# Substitutions in a nanobody designed against AlpA

Our target is the putative DNA-binding transcriptional regulator AlpA, from Rhizobium.

Target sequence: MTGKPISYTLLSTSDVQKIAPVSNVTLWRWVRNGKFPAPIRVAKNNFWRSDEVGAWMDEMSLRRAAPDRKAPSQARK

Starting nanobody, numbered sequentially rather than by an antibody scheme: QLQLVESGGGLVQAGGSMRLSCAASRNIILDLVGWHRQAPGKQRELVAKIFIDYIRYADSVKGRFTISRDNTKNTVYLQMNSLKVEDTAVYYCAAWSAYEGQTYWGQGTQVTVSS

A model of the two together, with the target as the first chain:
Amino acid sequence: MTGKPISYTLLSTSDVQKIAPVSNVTLWRWVRNGKFPAPIRVAKNNFWRSDEVGAWMDEMSLRRAAPDRKAPSQARK
Amino acid sequence: QLQLVESGGGLVQAGGSMRLSCAASRNIILDLVGWHRQAPGKQRELVAKIFIDYIRYADSVKGRFTISRDNTKNTVYLQMNSLKVEDTAVYYCAAWSAYEGQTYWGQGTQVTVSS
């Protein structure tokens, strides 16, 4: 363990669904397929680290900001 | 609908400090909010972004700039220290939401750093 703290909070499934408004089925499909961060299990409940969800948001925002790279578009990603 | 209004820009001497504010028309706690800048003749570039505890900086500003937020005021800040002439640009606030599926931009605030 390093000497610096890792800063994050735990997000419930409900919190995640406010951020990414998809059904439980879709959310778990994304997790299974590696398209969304895997949760941490605490007792009987699943939670997500806010820093990992933030990284997912960041990646998704870049895909939206980078149009399709088909010619003649100057999109990428 | 989201409106973003930047403030706090102006003229500052190199080595000085300045704080920019981005006020949002709604709660932005669940958005990825960031600052971008565009110098004359250059492409707009990311400066910093924040989502809850997730924070990222451009290499050129690390250690000098700090992004933060005040959830009670729907406001994101950019504290700029040790300013350099090359930090001169129009600074834009932007917010992205997976829920709304689009990026919203402010109109920008000019920052001019004189030597």
């Amino acid at each position: 363990m390093t000497g610096k703290p890792i800063s994050y909070t735990l997000l419930s499934t409900s919190d995640v669904q406010k951020i990414a408004p998809v059904s439980n089925v879709t959310l778990w499909r994304w997790v299974r397929n590696g398209k969304f961060p895997a949760p941490i299990r605490v007792a009987k409940n699943n939670f997500w680290r806010s820093d990992e969800v933030g990284a997912w948001m960041d990646e998704m925002s870049l895909r939206r900001a980078a149009p399709d790279r088909k010619a003649p578009s100057q999109a990428r990603k | 609908q989201l409106q973003l209004v930047e403030s706090g820009g102006g003229l500052v001497q190199a080595g000085g400090s300045m704080r920019l504010s981005c006020a949002a028309s709604r709660n932005i706690i669940l958005d990825l909010v960031g600052w971008h800048r565009q110098a004359p003749g250059k492409q707009r570039e990311l400066v910093a972004k924040i989502f809850i505890d997730y924070i990222r900086y451009a290499d050129s500003v690390k250690g000098r700039f700090t992004i933060s937020r005040d959830n009670t005021k729907n406001t994101v800040y950019l504290q700029m220290n040790s300013l350099k002439v090359e930090d001169t640009a129009v600074y834009y606030c932007a917010a992205w939401s997976a829920y709304e599926g689009q990026t919203y931009w402010g109109q920008g605030t000019q920052v001019t750093v004189s030597s």

Every structure and every effect on binding here comes from computation, with nothing measured at the bench.

## Phenylalanine 51 to glycine

Let's begin in the nanobody's CDR2 loop, changing phenylalanine 51 to glycine. The ring rests against the target's Ile19, Val53, Gly54 and Met57.

This variant is predicted to bind far worse, and it has no reliable placement on AlpA. Removing the ring probably leaves a hydrophobic patch uncovered. The starting design remains our baseline, the best design so far.

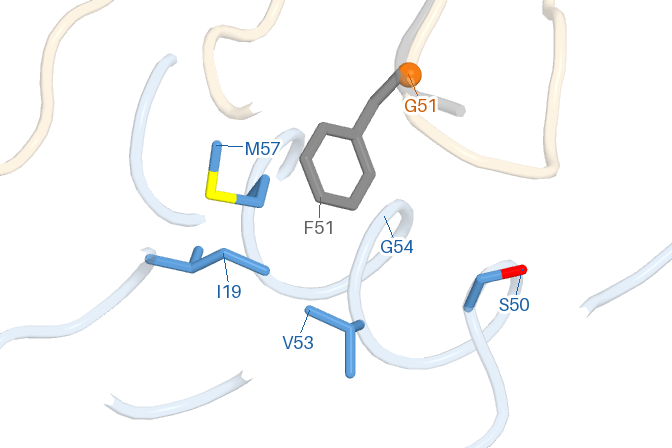
Phenylalanine 51 to glycine, overlaid on the baseline pose, with the old residue gray, the new one orange, and target Ile19, Val53, Gly54 and Met57 blue. These views use one predicted model apiece and draw its polar contacts as dashes; a bond that most other predictions lack is treated as absent in the text.

## Aspartate 31 to proline

Over in CDR1, we change aspartate 31 to proline. The aspartate only grazes the target's Met57.

Predicted binding is much worse, and no convincing complex emerges. So faint a contact hardly explains the loss. Proline restricts the backbone and lacks an amide hydrogen, so it may distort the loop. We keep the baseline.

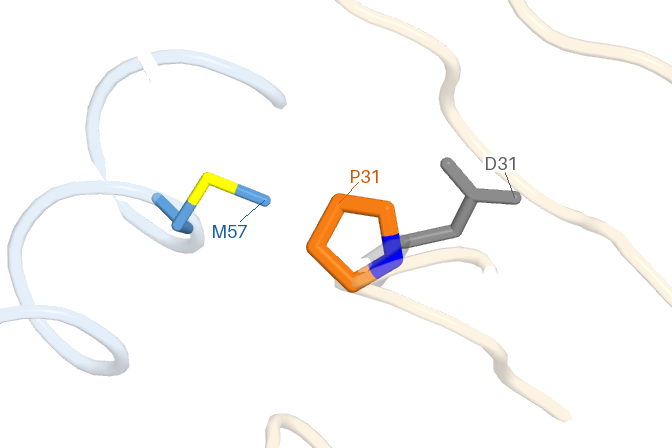
Aspartate 31 to proline, overlaid on the baseline pose beside target Met57.

## Lysine 49 to glutamate and tyrosine 99 to arginine

Here two substitutions come together: lysine 49 to glutamate in CDR2 and tyrosine 99 to arginine in CDR3. The lysine forms a salt bridge with the target's Asp58, while the tyrosine leans on its Pro21.

The pair is predicted to bind far worse, leaving the binding geometry uncertain. A glutamate facing Asp58 could turn attraction into repulsion, but this variant cannot separate the two effects. Neither substitution is kept.

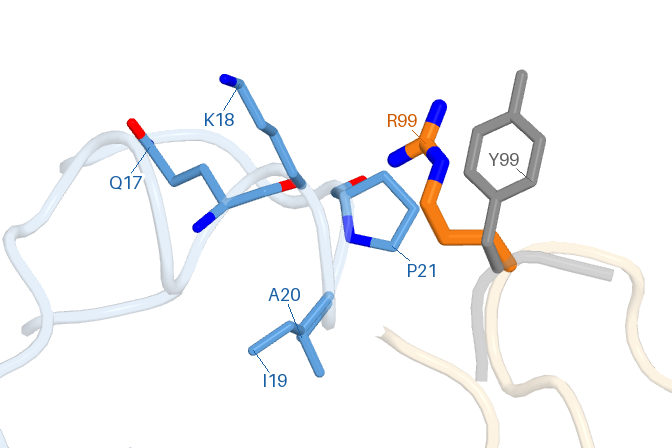
Tyrosine 99 to arginine, overlaid on the baseline pose beside target Gln17 through Pro21.

## Aspartate 31 to methionine and aspartate 53 to glycine

Now take aspartate 31 to methionine in CDR1 along with aspartate 53 to glycine in CDR2. Asp31 brushes the target's Met57. Asp53 lies against target Ser7 and Tyr8 and hydrogen bonds to the backbone of Thr9.

This combination is predicted to bind better, and it becomes the baseline. Met31 still just brushes Met57, and Gly53 only skims target Ser7, Ser50 and Asp51. Nearby, the nanobody's Ile52 gains a backbone hydrogen bond to Ser50, while its Tyr54 loses contact with Asp51. Glycine may let the loop settle more comfortably, though we can't credit either substitution alone.

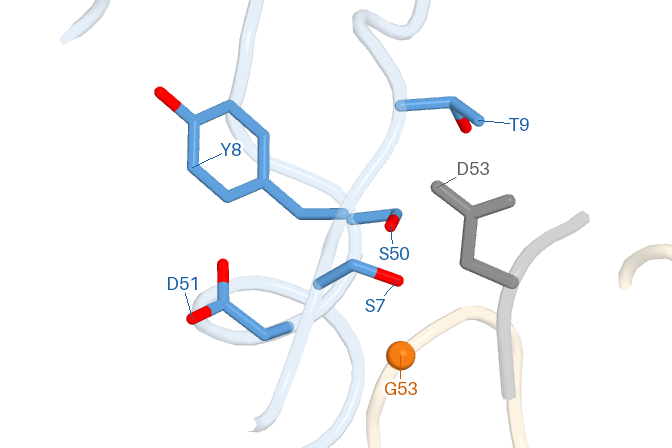
Aspartate 53 to glycine, with target Ser7, Tyr8, Thr9, Ser50 and Asp51.

## Isoleucine 52 to leucine

Next door in CDR2, we change isoleucine 52 to leucine. Besides making that backbone hydrogen bond, the isoleucine touches the target's Thr9 and Ser50.

Predicted binding is essentially unchanged, so isoleucine stays. Leucine gives up Thr9 but keeps both the contact and the bond with Ser50. Apparently the branching of this side chain matters little.

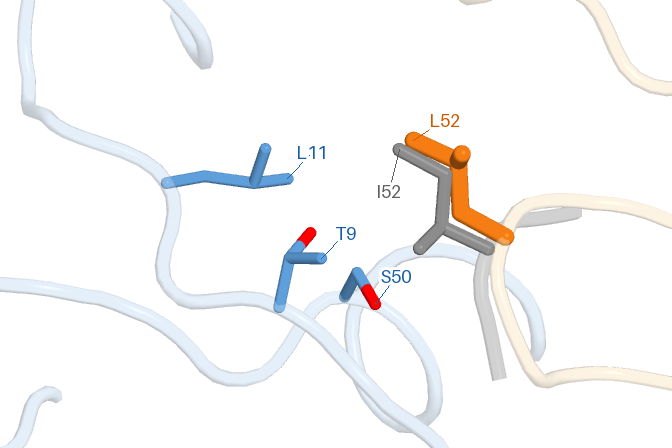
Isoleucine 52 to leucine, with target Thr9, Leu11 and Ser50.

## Leucine 32 to tyrosine

What about leucine 32 to tyrosine? This CDR1 leucine sits against Met57 and Asp58 on a target helix.

The variant is predicted to bind much worse, and we set it aside. Its pose is too uncertain for us to read new contacts. A plausible explanation is that a long, rigid ring doesn't fit the space leucine occupies.

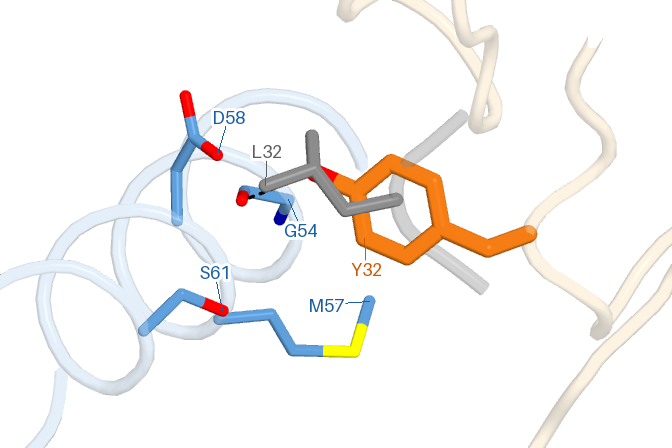
Leucine 32 to tyrosine, with target Gly54, Met57, Asp58 and Ser61.

## Glycine 53 to lysine

Back in CDR2, we change glycine 53 to lysine. The glycine has only glancing contact with the target's Ser7, Ser50 and Asp51.

With lysine, the nanobody is predicted to bind worse, so glycine remains. The new side chain reaches target Ser7, Tyr8 and Thr9, and the nanobody's Tyr54 regains Asp51, but its Ile52 loses the backbone bond to Ser50. Perhaps the added contacts don't repay the cost of confining a flexible, charged chain.

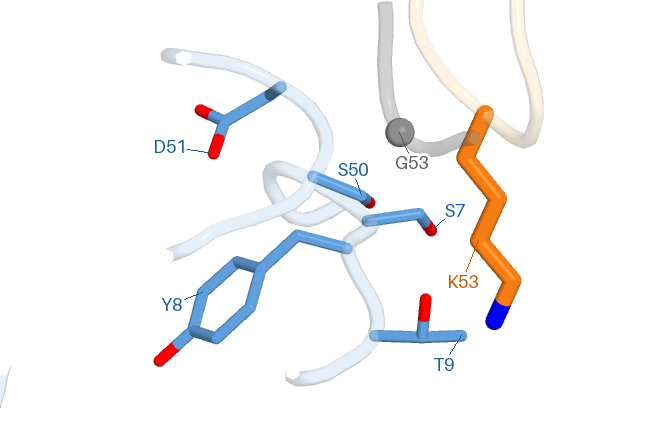
Glycine 53 to lysine, with target Ser7, Tyr8, Thr9, Ser50 and Asp51.

## Phenylalanine 51 to glutamate

Consider phenylalanine 51 to glutamate. In the current baseline, this CDR2 ring touches the target's Leu11, Ser50, Val53, Gly54 and Met57.

Binding is predicted to be far worse, with no dependable pose, and the baseline stands. A carboxylate is costly to strip of water, and this largely nonpolar patch probably offers little in return.

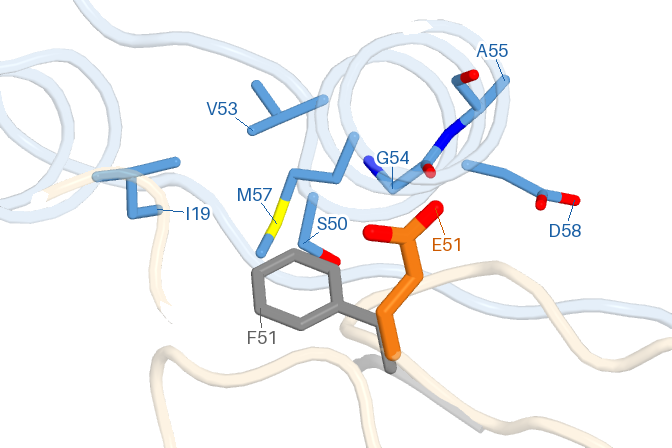
Phenylalanine 51 to glutamate, overlaid on the baseline pose near target Ile19, Ser50, Val53, Gly54 and Met57.

## Phenylalanine 51 to tyrosine

At the same position, we change phenylalanine 51 to tyrosine. That adds a hydroxyl to the ring lying among target Leu11, Ser50, Val53, Gly54 and Met57.

This variant, too, is predicted to bind far worse and cannot be placed reliably. The hydroxyl may lack either room or a hydrogen bonding partner. Together with glycine and glutamate, it suggests a snug site that wants a nonpolar ring. Phe51 stays.

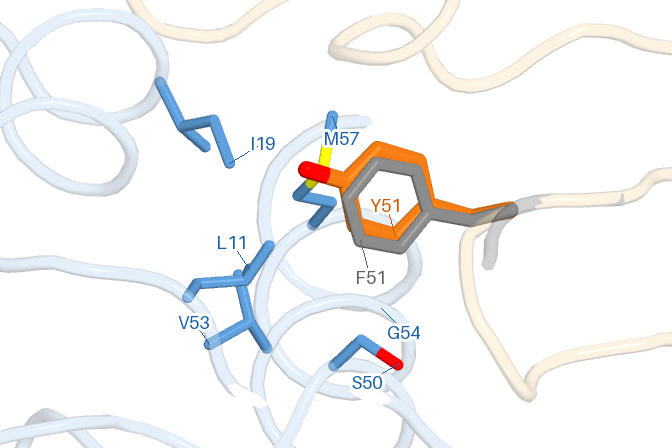
Phenylalanine 51 to tyrosine, overlaid on the baseline pose near target Leu11, Ile19, Val53, Gly54 and Met57.

## Isoleucine 52 to arginine

Now we change isoleucine 52 to arginine. Recall that this CDR2 residue touches target Thr9 and Ser50, with its backbone bonded to the latter.

The prediction is for worse binding, so we keep isoleucine. Yet arginine retains the Ser50 bond and adds one to Thr9, and the nanobody's Tyr54 picks up target Asp51. These contacts don't explain the decline, though partly burying a charge might.

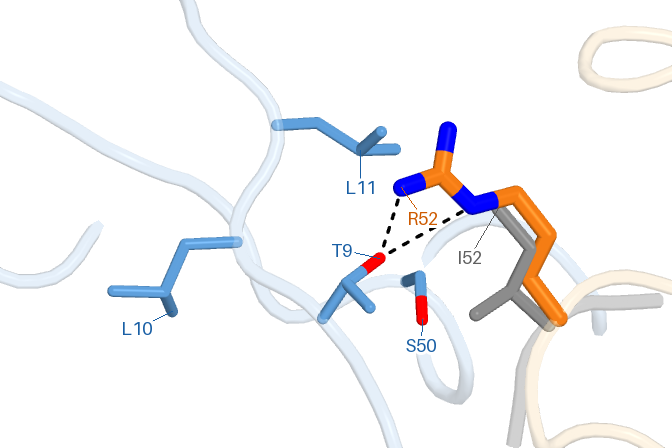
Isoleucine 52 to arginine, with target Thr9, Leu10, Leu11 and Ser50.

## Leucine 30 to tyrosine

Turn to CDR1 and leucine 30 to tyrosine. The leucine lies against Lys18 and Ile19 in a helical stretch of the target.

Here the nanobody is predicted to bind better, and Tyr30 joins the baseline. It preserves both contacts and adds a hydrogen bond to target Asp15. The nanobody's Tyr99 also gains contact with target Ala20. The ring likely does leucine's job while carrying its hydroxyl to a polar partner.

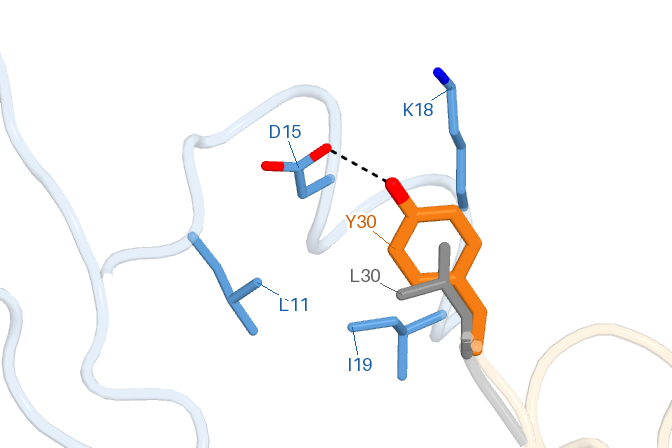
Leucine 30 to tyrosine, with target Leu11, Asp15, Lys18 and Ile19.

## Tryptophan 96 to serine

In CDR3, we change tryptophan 96 to serine. The tryptophan covers Met57, Met60 and Ser61 along a target helix.

Serine makes predicted binding far worse, and it is dropped. It scarcely reaches Met57, and the nanobody shifts, its Tyr99 losing a backbone-to-backbone hydrogen bond with target Ile19 and contact with Ala20. Bulk against the methionines probably helps hold CDR3 in place.

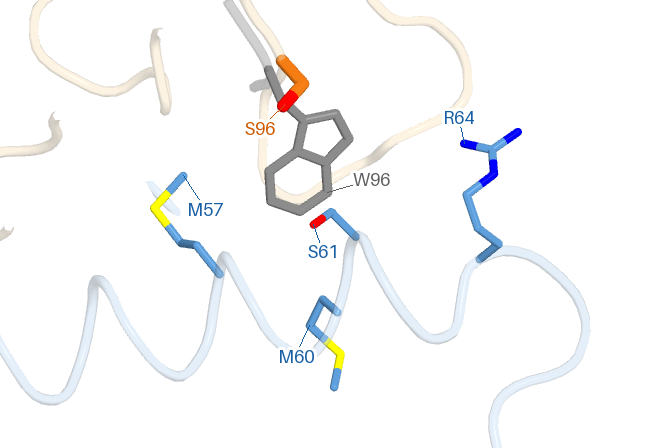
Tryptophan 96 to serine, with target Met57, Met60, Ser61 and Arg64.

## Tryptophan 96 to tyrosine

Staying here, we change tryptophan 96 to tyrosine, again replacing the indole that covers target Met57, Met60 and Ser61.

This variant is predicted to bind better and takes over as the baseline. Tyrosine touches the same residues, so the contacts alone don't explain the gain. Aromatic rings pair well with methionine, and the smaller ring may fit more easily while providing the cover that serine lacks.

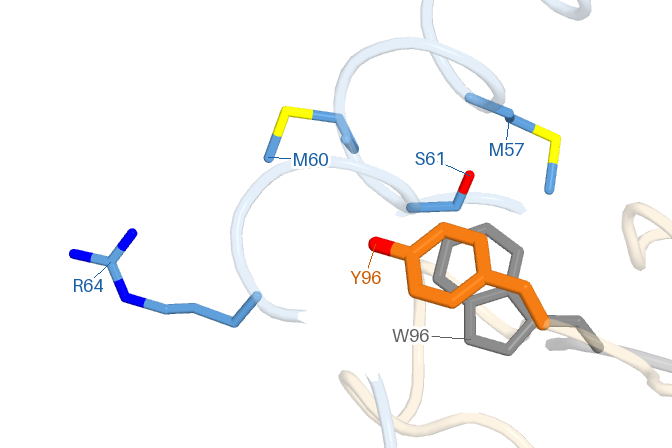
Tryptophan 96 to tyrosine, with target Met57, Met60, Ser61 and Arg64.

## Tyrosine 99 to arginine

Now we see tyrosine 99 to arginine on its own. This CDR3 tyrosine lies along target Ile19, Ala20 and Pro21, its backbone hydrogen bonded to that of Ile19.

The variant is predicted to bind about as well as the baseline, which we keep. Arginine preserves the backbone bond, touches target Lys18 and Ala20, and hydrogen bonds to the backbone of Gln17. The nanobody's Tyr30 also settles against target Asp15. One set of contacts seems to replace another. This points to lysine 49 to glutamate as the likelier cause of the earlier pair's loss, although the baseline has since changed.

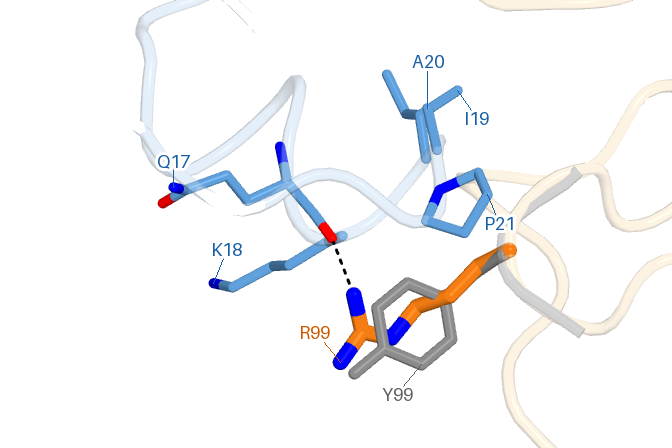
Tyrosine 99 to arginine, with target Gln17, Lys18, Ile19, Ala20 and Pro21.

## Glycine 53 to histidine

We return to CDR2 for glycine 53 to histidine. At this point the glycine skims target Ser7, Tyr8, Ser50 and Asp51.

There is little change in predicted binding, and glycine stays. Histidine rests against Ser7 and Tyr8, the nanobody shifts, and its Ile52 loses the backbone bond to Ser50. Lysine at position 53 loses that bond too but fares worse, so the bond alone is unlikely to decide the outcome.

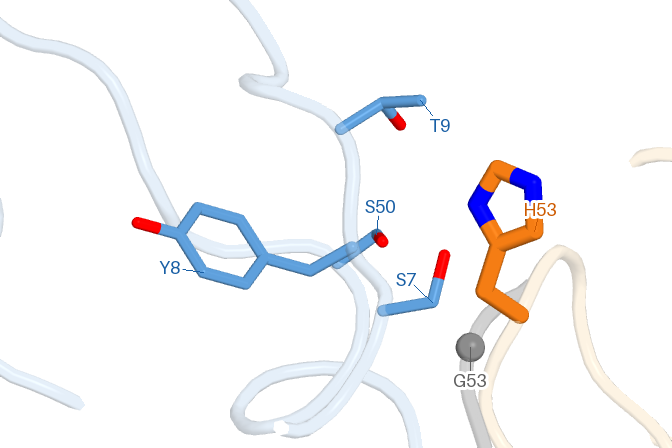
Glycine 53 to histidine, with target Ser7, Tyr8, Thr9 and Ser50.

## Glutamine 102 to alanine

Further along CDR3, we change glutamine 102 to alanine. The glutamine has no consistent contact with AlpA.

Predicted binding stays about level, so the baseline holds. Alanine finds no lasting partner either, although the nanobody's Tyr99 gains contact with target Lys18. Position 102 probably lies outside the working interface.

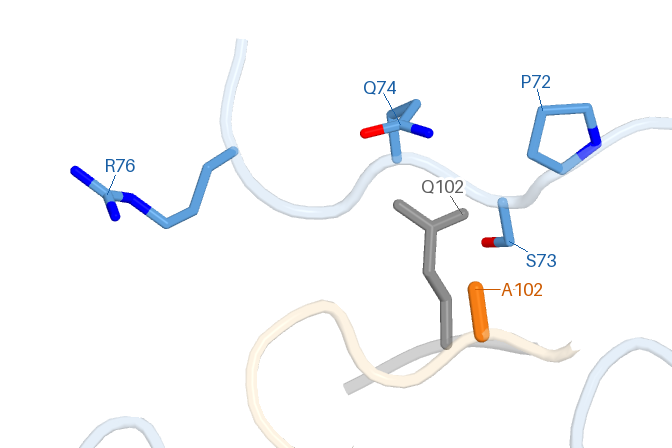
Glutamine 102 to alanine, with target Pro72, Ser73, Gln74 and Arg76.

## The resulting design and what AlpA wants

The best design overall carries leucine 30 to tyrosine, aspartate 31 to methionine, aspartate 53 to glycine and tryptophan 96 to tyrosine. It is predicted to bind far better than the starting nanobody, with a confidently modelled interface.

Its sequence: QLQLVESGGGLVQAGGSMRLSCAASRNIIYMLVGWHRQAPGKQRELVAKIFIGYIRYADSVKGRFTISRDNTKNTVYLQMNSLKVEDTAVYYCAAYSAYEGQTYWGQGTQVTVSS

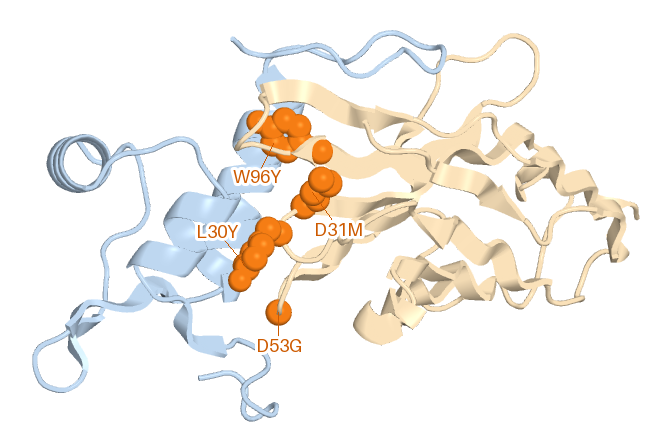
The final complex, with AlpA pale blue, the nanobody pale orange, and side chains that differ from the start as orange spheres.

So what should we take away? The predictions favor a close, largely hydrophobic fit around the target's Met57. On the nanobody, that means phenylalanine at 51, leucine at 32, and an aromatic ring at 96, preferably tyrosine.

Around that core, the favored design has matched polar partners. The nanobody's Tyr30 hydrogen bonds to target Asp15. Its Lys49 forms a salt bridge with target Asp58, and its Tyr54, never varied here, hydrogen bonds to the same residue. Nanobody positions 52 and 99 bond through their backbones and allow some choice: isoleucine or leucine at 52, tyrosine or arginine at 99. Glycine or histidine serves at 53.

The predictions argue against removing the ring or adding polarity at 51, a large ring like tyrosine's at 32, a small residue like serine at 96, and proline at 31. They also disfavor arginine at 52, lysine at 53 and, probably, a negative charge at 49 facing the target's Asp58.